The target was a TLDc domain-containing protein from Methylomonas.

Target sequence: MPAQAAIIVGGSSLLTETYLSQLENQLGEGPIALTNIFTKSPGATSVDFHNAVDNKGRTFVVMQAAEDNGNTAVIGGYNPESWNSVAHTNPTQQSSFLFNLSNSQFFLQFGAYITLNQSSYGPSFGSGYDIFVDSSLNNGYSYLATYTNTSSGNSIIDGSHYNGVNVSYGAMEVFTISQVPVPGAAWLFGSAILGLLGLKRRG

Starting nanobody, numbered sequentially along the chain: QVQLVESGGGLVQAGGSLRLSCAASGITSPLDIMAWYRQDPGKQRALVARITDFGATVYDDSVKGRFTISRDNAKNTVHLQMNSLKPEDTAVYYCNAKDLFRSADYWGQGTQVTVSS

A model of the two together, with the target as the first chain:
């Protein structure tokens, strides 16, 4: 049985097949399904974000972002734990990563993972803050720190600034992540059942 | 008016220590990020150390293990403990603070640190 590509339930304006393959490969869990649980609409705020995504489990956040110098990218992050409206957290997991899909770059977690979860923040990551999204969901900041093992201060968008950069955000989408049963696994599971029910040959 | 006032700079022999301090006045909001930058002639200011209001820190590699940043949120102050100083640490040091909710970025006037060999 051929492997299935990652699937999106609920649509996306940001994720191409190439971008999905990058996320699937980086996560390293085999085929995945993404379910869109939040798409930013005009006038949406951080409260709308949290109402939609809090307590939904692990997510990818994907955003169109631009710097003042005109450079743009599709960026985001993997939160291996639920969002919540409780202030800053320092989770115990070391499996978070950020990404710039436009440049095929992944930024592994090298420091203590911190999310900015209070209801006045959009989806925000890291101690730098590596990705910061304000209450309007339209503006923020990028200063790589938690997600770099080299000199910090570079933006996730173009990597050239040493003192962080202001960011404007366009489209913004949040996806929950589940594994897709592999067709071969379904075969093995079915074969195991038939083997266990070898008594069925009598029937 | 928000003002950042640095103190603690000066002349010190190599291997010595200094403690820089910066007090923020004229602000009632929490400062999200406080930091120390240095500036060499003809160059942009470079980060030395920064600290968030929950104490998460970032250091330039050249000062790791020698410098320690700390802050007192109740007093809106930030400190840089500079140990094992080297002549290469000679620079003007600037206090910086950011209020991300207001998109505001504040700078002190700078304090000279000179490390003699």
């Amino acid at each position: 049985m051929p492997a299935q590509a990652a699937i999106i339930v609920g649509g996306s304006s940001l994720l191409t097949e190439t971008y999905l393959s990058q996320l699937e490969n980086q996560l390293g869990e085999g085929p995945i399904a993404l379910t869109n649980i939040f798409t930013k609409s005009p006038g949406a705020t951080s409260v709308d974000f949290h109402n939609a995504v809090d307590n939904k489990g692990r997510t990818f956040v994907v955003m169109q972002a631009a710097e003042d110098n005109g450079n743009t990218a599709v960026i985001g992050g993997y939160n291996p734990e639920s969002w919540n409206s409780v202030a800053h957290t320092n989770p115990t997991q070391q499996s978070s990563f950020l990404f710039n899909l436009s440049n095929s770059q992944f930024f592994l977690q090298f420091g203590a993972y911190i999310t900015l979860n209070q209801s006045s923040y959009g989806p925000s990551f890291g101690s730098g803050y590596d990705i910061f999204v304000d209450s309007s969901l339209n503006n923020g900041y990028s200063y790589l720190a938690t997600y770099t093992n080299t000199s910090s201060g570079n933006s996730i968008i173009d990597g050239s600034h040493y003192n962080g950069v202001n960011v404007s955000y366009g489209a913004m989408e949040v996806f929950t992540i589940s594994q897709v049963p592999v067709p071969g696994a379904a075969w093995l599971f079915g074969s195991a059942i038939l083997g266990l029910l070898g008594l069925k040959r009598r029937g | 008016q928000v003002q950042l006032v640095e103190s603690g700079g000066g002349l010190v022999q190599a291997g010595g220590s200094l403690r820089l301090s910066c007090a923020a006045s004229g602000i009632t909001s929490p400062l999200d990020i406080m930091a120390w930058y240095r500036q060499d002639p003809g160059k942009q200011r470079a980060l030395v150390a920064r600290i968030t209001d929950f104490g998460a820190t970032v250091y330039d590699d050249s000062v790791k293990g020698r410098f320690t940043i700390s802050r007192d949120n109740a007093k809106n102050t930030v400190h840089l403990q500079m140990n094992s100083l080297k002549p290469e640490d000679t620079a003007v040091y600037y206090c910086n603070a950011k209020d991300l909710f207001r998109s505001a970025d504040y700078w002190g006037q700078g304090t000279q640190v000179t490390v003699s060999s």

All structures and binding effects described here were computed rather than measured, and they may be mistaken.

The first round introduced I33S and D53S into the starting nanobody, which served as the initial running best. In the binder's CDR1 loop, Ile33 had rested against target Tyr129, while Asp53 in CDR2 had only grazed target His88 and Tyr129. The variant was predicted to form a weaker complex than the running best. It could not be placed on the target with confidence, so its contacts were unknown, but trading isoleucine for a small, polar serine may have removed useful packing against the tyrosine ring. Neither substitution was kept.

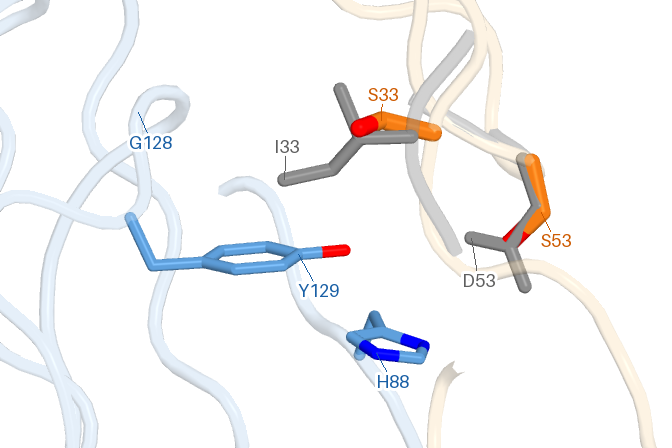
D53S and I33S near target His88, Gly128 and Tyr129, with old side chains in gray, new ones in orange and target residues in blue. Dashes in these pictures mark polar contacts in a single prediction; some don't hold up in repeat predictions, and the text doesn't count them.

The second round made three substitutions in CDR2: D53I, F54E and A56L. Beside the lightly engaged Asp53, Phe54 had leaned on target His88 and Tyr129, and Ala56 had just reached target Ile114 and Ser127. The variant's predicted grip on the target was far tighter than before.

Glu54 lay against target Leu116, Tyr121 and Tyr129 and hydrogen-bonded to Gln118 and both tyrosines. Leu56 packed against target His88, Tyr113, Leu116 and Ser127, whereas Ile53 made little contact. Elsewhere, binder Tyr37 met target Tyr162, binder Val58 met target Ala145, and binder Asp60 hydrogen-bonded to target Ser151. A carboxylate can accept hydrogen bonds from amide and hydroxyl groups, so glutamate probably suited this patch better than phenylalanine, while leucine covered surface beyond alanine's reach. Their contributions could not be separated, and all three substitutions were carried forward.

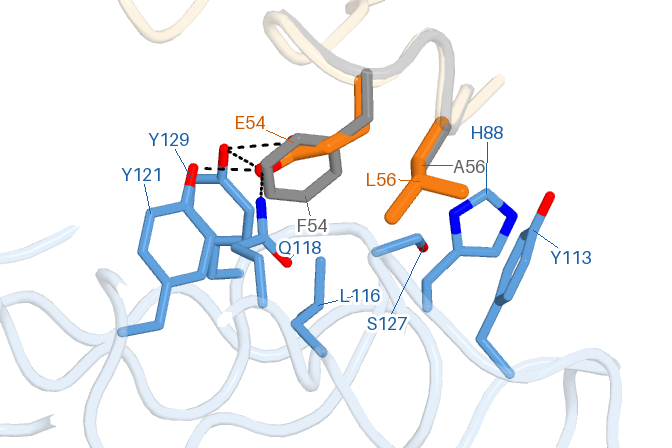
F54E and A56L among target His88, Tyr113, Leu116, Gln118, Tyr121, Ser127 and Tyr129.

The third round combined N96L and S103G in CDR3. Asn96 had only brushed target Asn163, and Ser103 had done the same with target Asn166. The binder bearing this pair was predicted to outperform the running best. Both new residues remained marginal to the interface. Binder Tyr37 switched its hydrogen bond from target Asn163 to the backbone of target Tyr162, and binder Asp60 lost its bond to target Ser151. These contacts did not readily explain the gain, though glycine may have eased the loop's conformation. Both substitutions joined the running best.

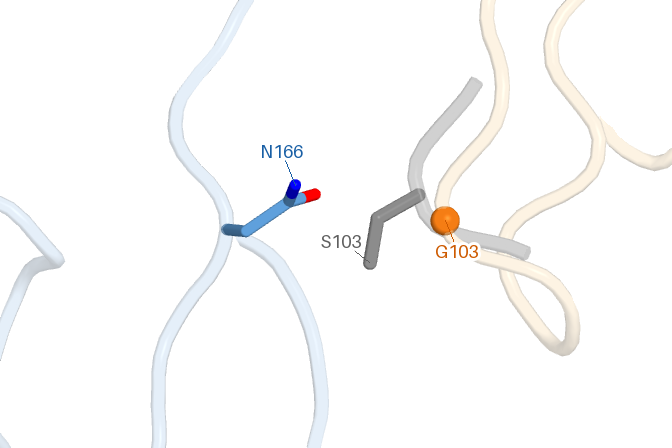
S103G beside target Asn166.

The fourth round tried T52Y, L56I and K98W. Thr52 had touched target Tyr129, and Leu56 had sat against target His88, Tyr113 and Ser127. Lys98 had lain along target Tyr141 and hydrogen-bonded to the backbone of Asn163. This entry was a large predicted regression from the running best. No reliable binding arrangement emerged. Two bulky aromatics may have crowded the interface, with the lysine's backbone bond a further possible casualty. The set was discarded.

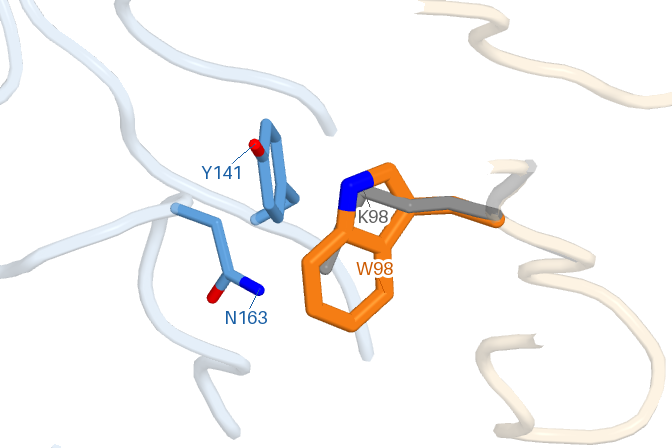
K98W beside target Tyr141 and Asn163.

The fifth round paired L56A with F101D. Leu56 had contacted target His88, Tyr113 and Ser127. Phe101 in CDR3, which touched target Ser120 and Tyr121 in the starting design, had no consistent partner in the running best. On a quick pass, the pair seemed to hurt predicted binding. Ala56 still reached target Tyr113 and Ser127 but no longer packed against His88, and Asp101 sat near target Asp134. Lost packing, repulsion between the negative charges, or both could have been responsible. The running best stood.

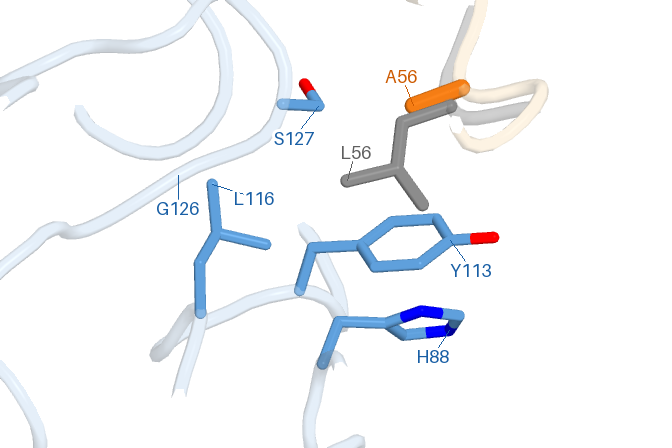
L56A near target His88, Tyr113, Leu116 and Ser127.

The sixth round brought D32G and L100W. Asp32 in CDR1 had skimmed target Tyr129, while Leu100 in CDR3 had nestled among target Tyr129, Phe132 and Tyr141. For this pair, computed binding was much lower. Trp100 lay instead against target Tyr113, Leu116 and Tyr129, with its backbone hydrogen-bonded to Tyr129. The whole binder shifted: its Ile33 left target Tyr129 and Tyr141 for Gly128 and Tyr143, and its Arg50 lost a bond to the Gly128 backbone. Tryptophan was plausibly too large for the leucine's aromatic niche, although glycine could also have loosened CDR1. Both were dropped.

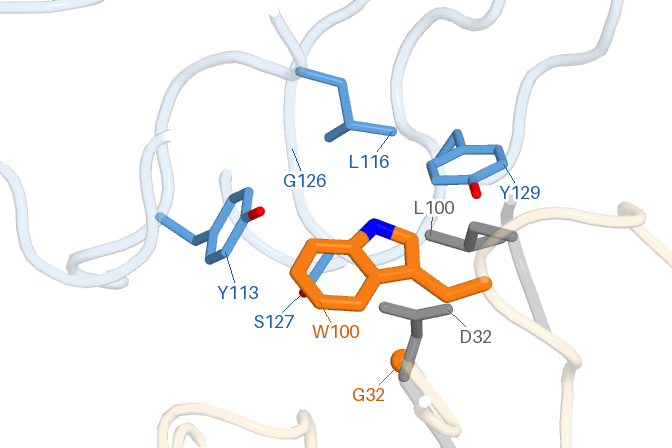
L100W and D32G with target Tyr113, Leu116, Ser127 and Tyr129.

The seventh round tested L56I and L100V. Leu56 had covered the patch around target His88, and Leu100 had met target Tyr129, Phe132 and Tyr141. The modelled complex was much weaker than that of the running best, and its geometry was uncertain. Isoleucine and valine both branch closer to the backbone than leucine, and valine is shorter, so preserving hydrophobicity may not have preserved the fit. Both leucines stayed.

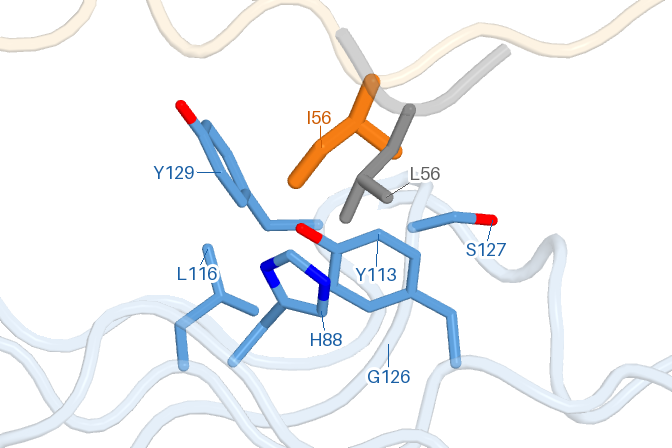
L56I near target His88, Tyr113, Ser127 and Tyr129.

The eighth round made R50Y and T52S in CDR2. Arg50 had hydrogen-bonded to the target's Gly128 backbone and to Tyr141 while resting on Tyr143, and Thr52 had touched target Tyr129. The variant's grip was predicted to be far looser than before. There was no dependable structure to inspect, but a rigid, neutral tyrosine probably could not reproduce arginine's hydrogen bonds, and serine lacked threonine's methyl group for packing. Neither was retained.

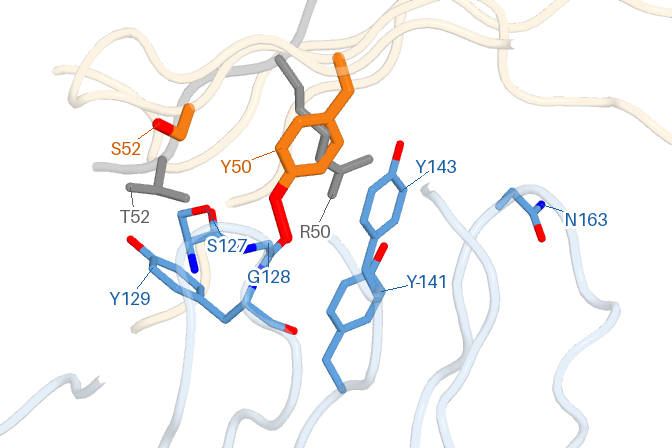
R50Y and T52S with target Gly128, Tyr129, Tyr141 and Tyr143.

The ninth round introduced I33Y and F101W. Ile33 had packed against target Tyr129 and Tyr141, while Phe101 had made no lasting contact. In the prediction, the binder bearing these substitutions fell well short of the running best. Its position on the target was unresolved. A tyrosine may not have fitted where isoleucine met the two rings, though an effect of tryptophan on CDR3 could not be excluded. The pair was set aside.

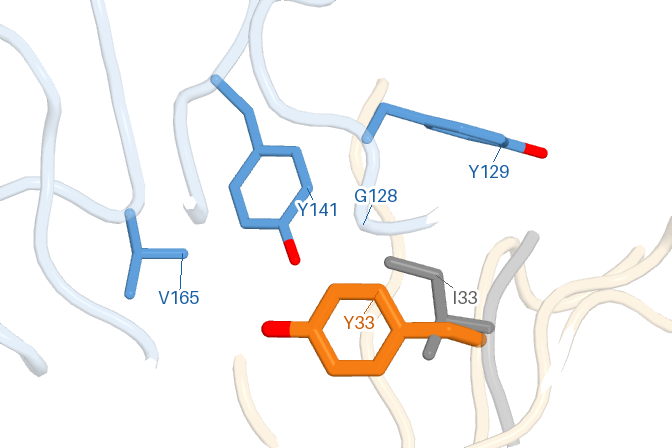
I33Y near target Gly128, Tyr129, Tyr141 and Val165.

The tenth round combined E54Y with L56I. Glu54 had hydrogen-bonded to target Gln118, Tyr121 and Tyr129, and Leu56 had touched target His88, Tyr113 and Ser127. The entry marked a steep computed decline from the running best. Tyr54 kept contact with target Leu116 and a bond to Gln118 but lost both target tyrosines, while Ile56 gave up target His88. The thinner hydrogen-bond network and the reduced packing were both plausible causes, and the variant was dropped.

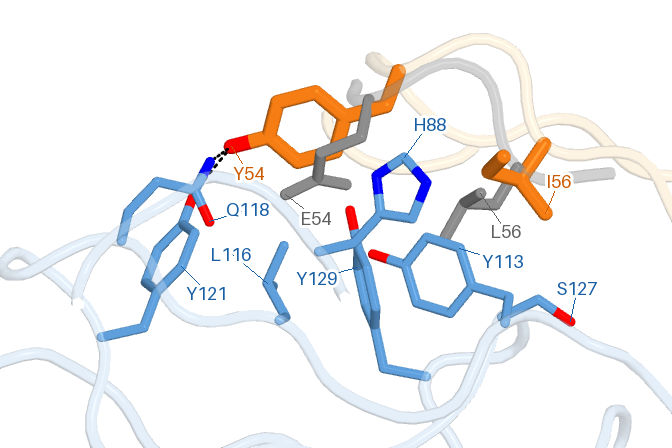
E54Y and L56I among target His88, Leu116, Gln118, Tyr121 and Tyr129.

The eleventh round tried R50S, E54Y and L56M. Arg50 had engaged target Gly128, Tyr141 and Tyr143, Glu54 had bonded to target Gln118, Tyr121 and Tyr129, and Leu56 had occupied the patch by target His88. At a glance, the trio appeared to hurt predicted binding badly. Ser50 had no stable partner, and Tyr54 touched target Leu116, Gln118 and Tyr121 without hydrogen bonding. Met56 preserved leucine's contacts and added target Tyr129, so the polar interactions lost at binder positions 50 and 54 were the likelier explanation. None was carried forward.

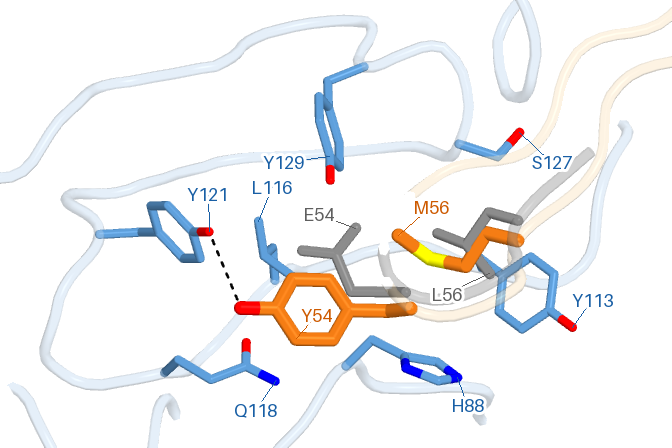
E54Y and L56M among target His88, Leu116, Gln118, Tyr121 and Tyr129.

The twelfth round paired E54S with G103S. Glu54 had held its network around target Gln118, Tyr121 and Tyr129, while Gly103 had scarcely met target Asn166. For these substitutions, expected binding was much lower. The variant could not be positioned reliably. Serine can hydrogen-bond, but it was probably too short to replace glutamate, and restoring Ser103 may have undone part of the third round's gain. The running best was unchanged.

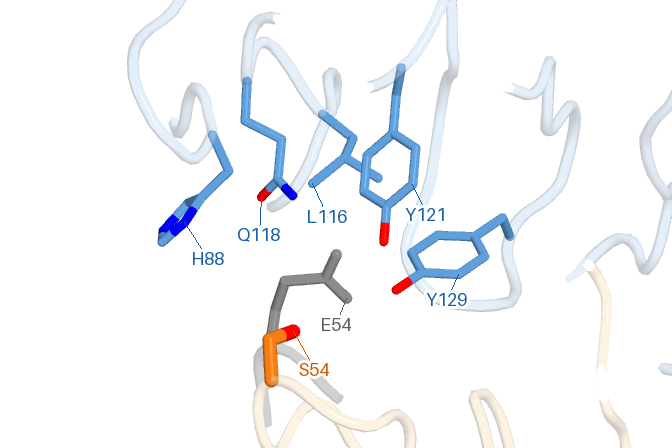
E54S near target Leu116, Gln118, Tyr121 and Tyr129.

The thirteenth round made E54F and F101S. Glu54 had supplied those same hydrogen bonds along with packing against target Leu116, and Phe101 had lacked a regular partner. The variant was predicted to bind far less tightly than the running best. Phe54 rested on target His88, Leu116 and Tyr129 with none of glutamate's bonds, and Ser101 stayed unengaged. Binder Tyr37 traded target Tyr162 for a bond to Asn163, and binder Lys98 lost its bond to the Asn163 backbone. This suggested that packing alone at position 54 was a poor replacement for the polar network. The pair was not kept.

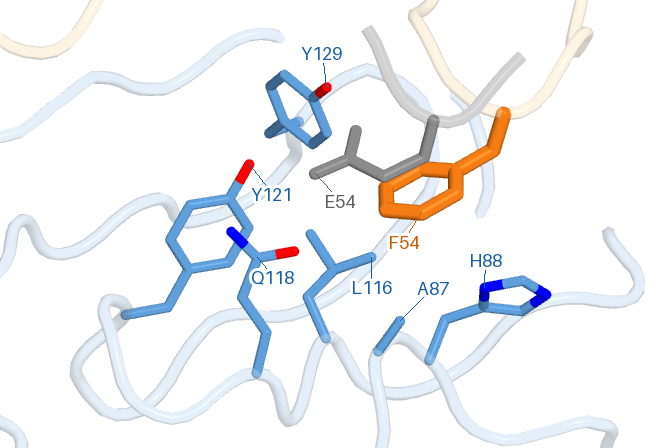
E54F near target His88, Leu116, Gln118, Tyr121 and Tyr129.

The fourteenth round brought V58M, L96Q and F101Y. Val58 in CDR2 had touched target Ala145, Leu96 had grazed target Asn163, and Phe101 had no settled contact. This entry registered a large predicted setback from the running best. Met58 reached target Tyr143 as well as Ala145, Gln96 hydrogen-bonded to target Asn163, and Tyr101 found no firm partner. However, binder Tyr37 moved its bond from the target's Tyr162 backbone to Asn163, and binder Trp107 lost contact with Tyr162. Those framework losses may have outweighed the added contacts. All three substitutions were discarded.

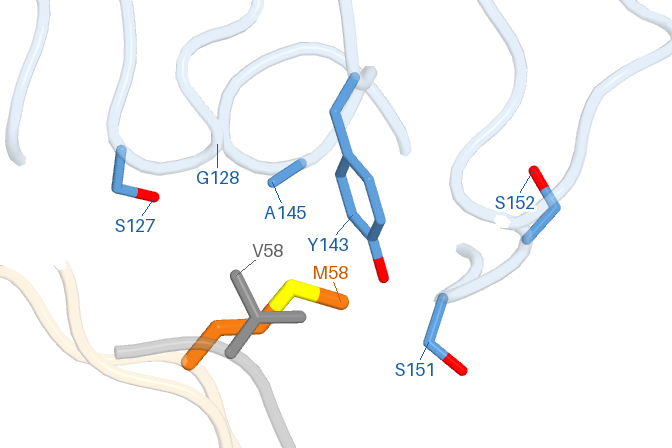
V58M near target Ser127, Tyr143, Ala145 and Ser151.

The fifteenth round combined R50K with F101S. Arg50 had bonded to target Gly128 and Tyr141 and lain against Tyr143, while Phe101 had remained without a partner. For this pair, a quick look at the prediction suggested stronger binding. Lys50 kept all of arginine's interactions and added packing against target Gly128, Ser101 made no persistent contact, and binder Asp60 regained its bond to target Ser151. The slimmer lysine may have fitted more closely while still donating hydrogen bonds, although neither substitution was tested alone. Both entered the running best.

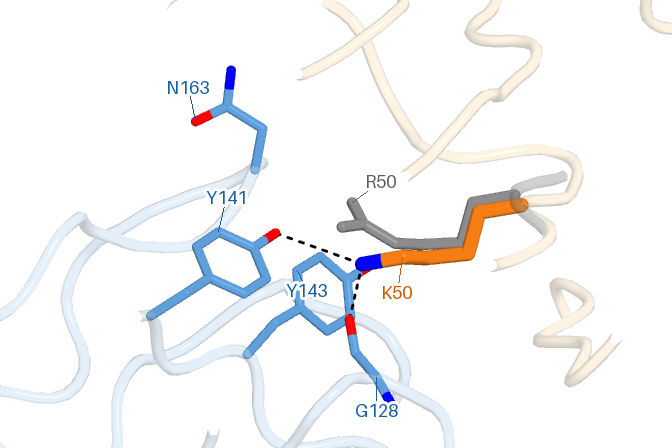
R50K with target Gly128, Tyr141, Tyr143 and Asn163.

The sixteenth round tested E54R and L56S. Glu54 had bonded to target Gln118, Tyr121 and Tyr129, and Leu56 had rested on target His88 and Ser127. For this variant, predicted binding was far lower than for the running best. No trustworthy placement was found. Arginine replaced a negative hydrogen-bond acceptor with a longer, positive donor, which probably disrupted the network, and serine offered little nonpolar surface. Neither was adopted.

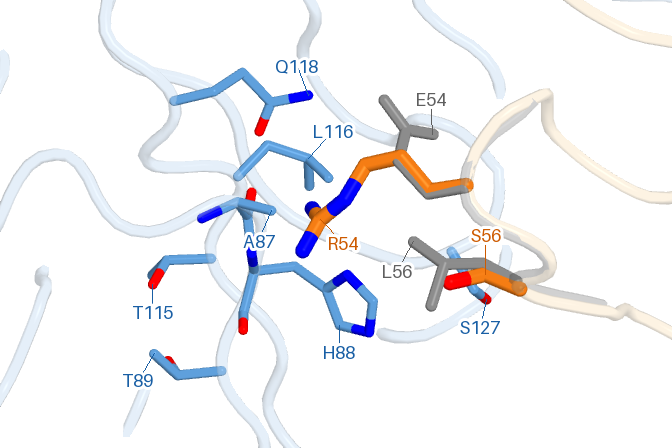
E54R and L56S near target His88, Leu116, Gln118 and Ser127.

The best design overall came from the fifteenth round and carried R50K, D53I, F54E, A56L, N96L, F101S and S103G. It was predicted to bind far better than the starting nanobody, with a confidently modelled interface.

Its sequence: QVQLVESGGGLVQAGGSLRLSCAASGITSPLDIMAWYRQDPGKQRALVAKITIEGLTVYDDSVKGRFTISRDNAKNTVHLQMNSLKPEDTAVYYCLAKDLSRGADYWGQGTQVTVSS

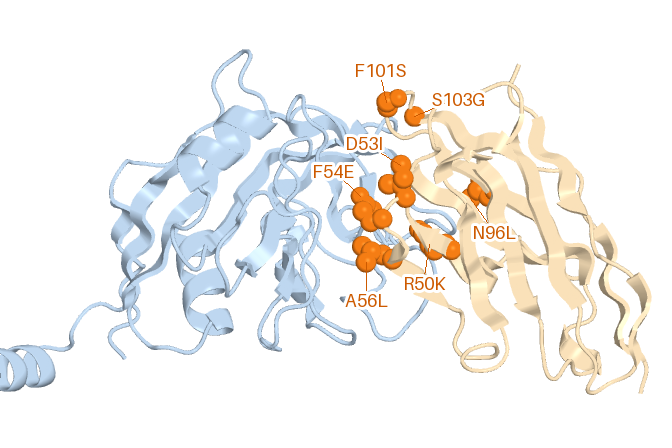
The whole final complex, with the target in pale blue, the binder in pale orange and the side chains that differ from the start as orange spheres.

Taken together, the predictions favored a binder that surrounded target Tyr129 and Tyr141 with moderately sized side chains and well-placed hydrogen bonds. In CDR2, that meant glutamate at position 54 to bond with target Gln118, Tyr121 and Tyr129, and a long, positive donor at position 50, lysine in the best design, for the target's Gly128 backbone and Tyr141. The favored packing came from Leu56 against target His88 and Ser127, Ile33 and Thr52 against target Tyr129, and Leu100 among target Tyr129, Phe132 and Tyr141. Binder Lys98 linked target Tyr141 and Asn163, while framework residues Tyr37 and Trp107 held target Tyr162. Leu96, Ser101 and Gly103 in the binder accompanied gains without a clear structural reason.

The predictions disfavored variants that replaced Glu54, removed the positive charge at binder position 50, put large aromatics at 33, 52, 98 or 100, shortened or rebranched the leucines at 56 and 100, or brought an acidic residue near target Asp134. Because every round changed several residues together, these preferences were inferred from combinations, and the case for keeping Glu54 was among the best supported.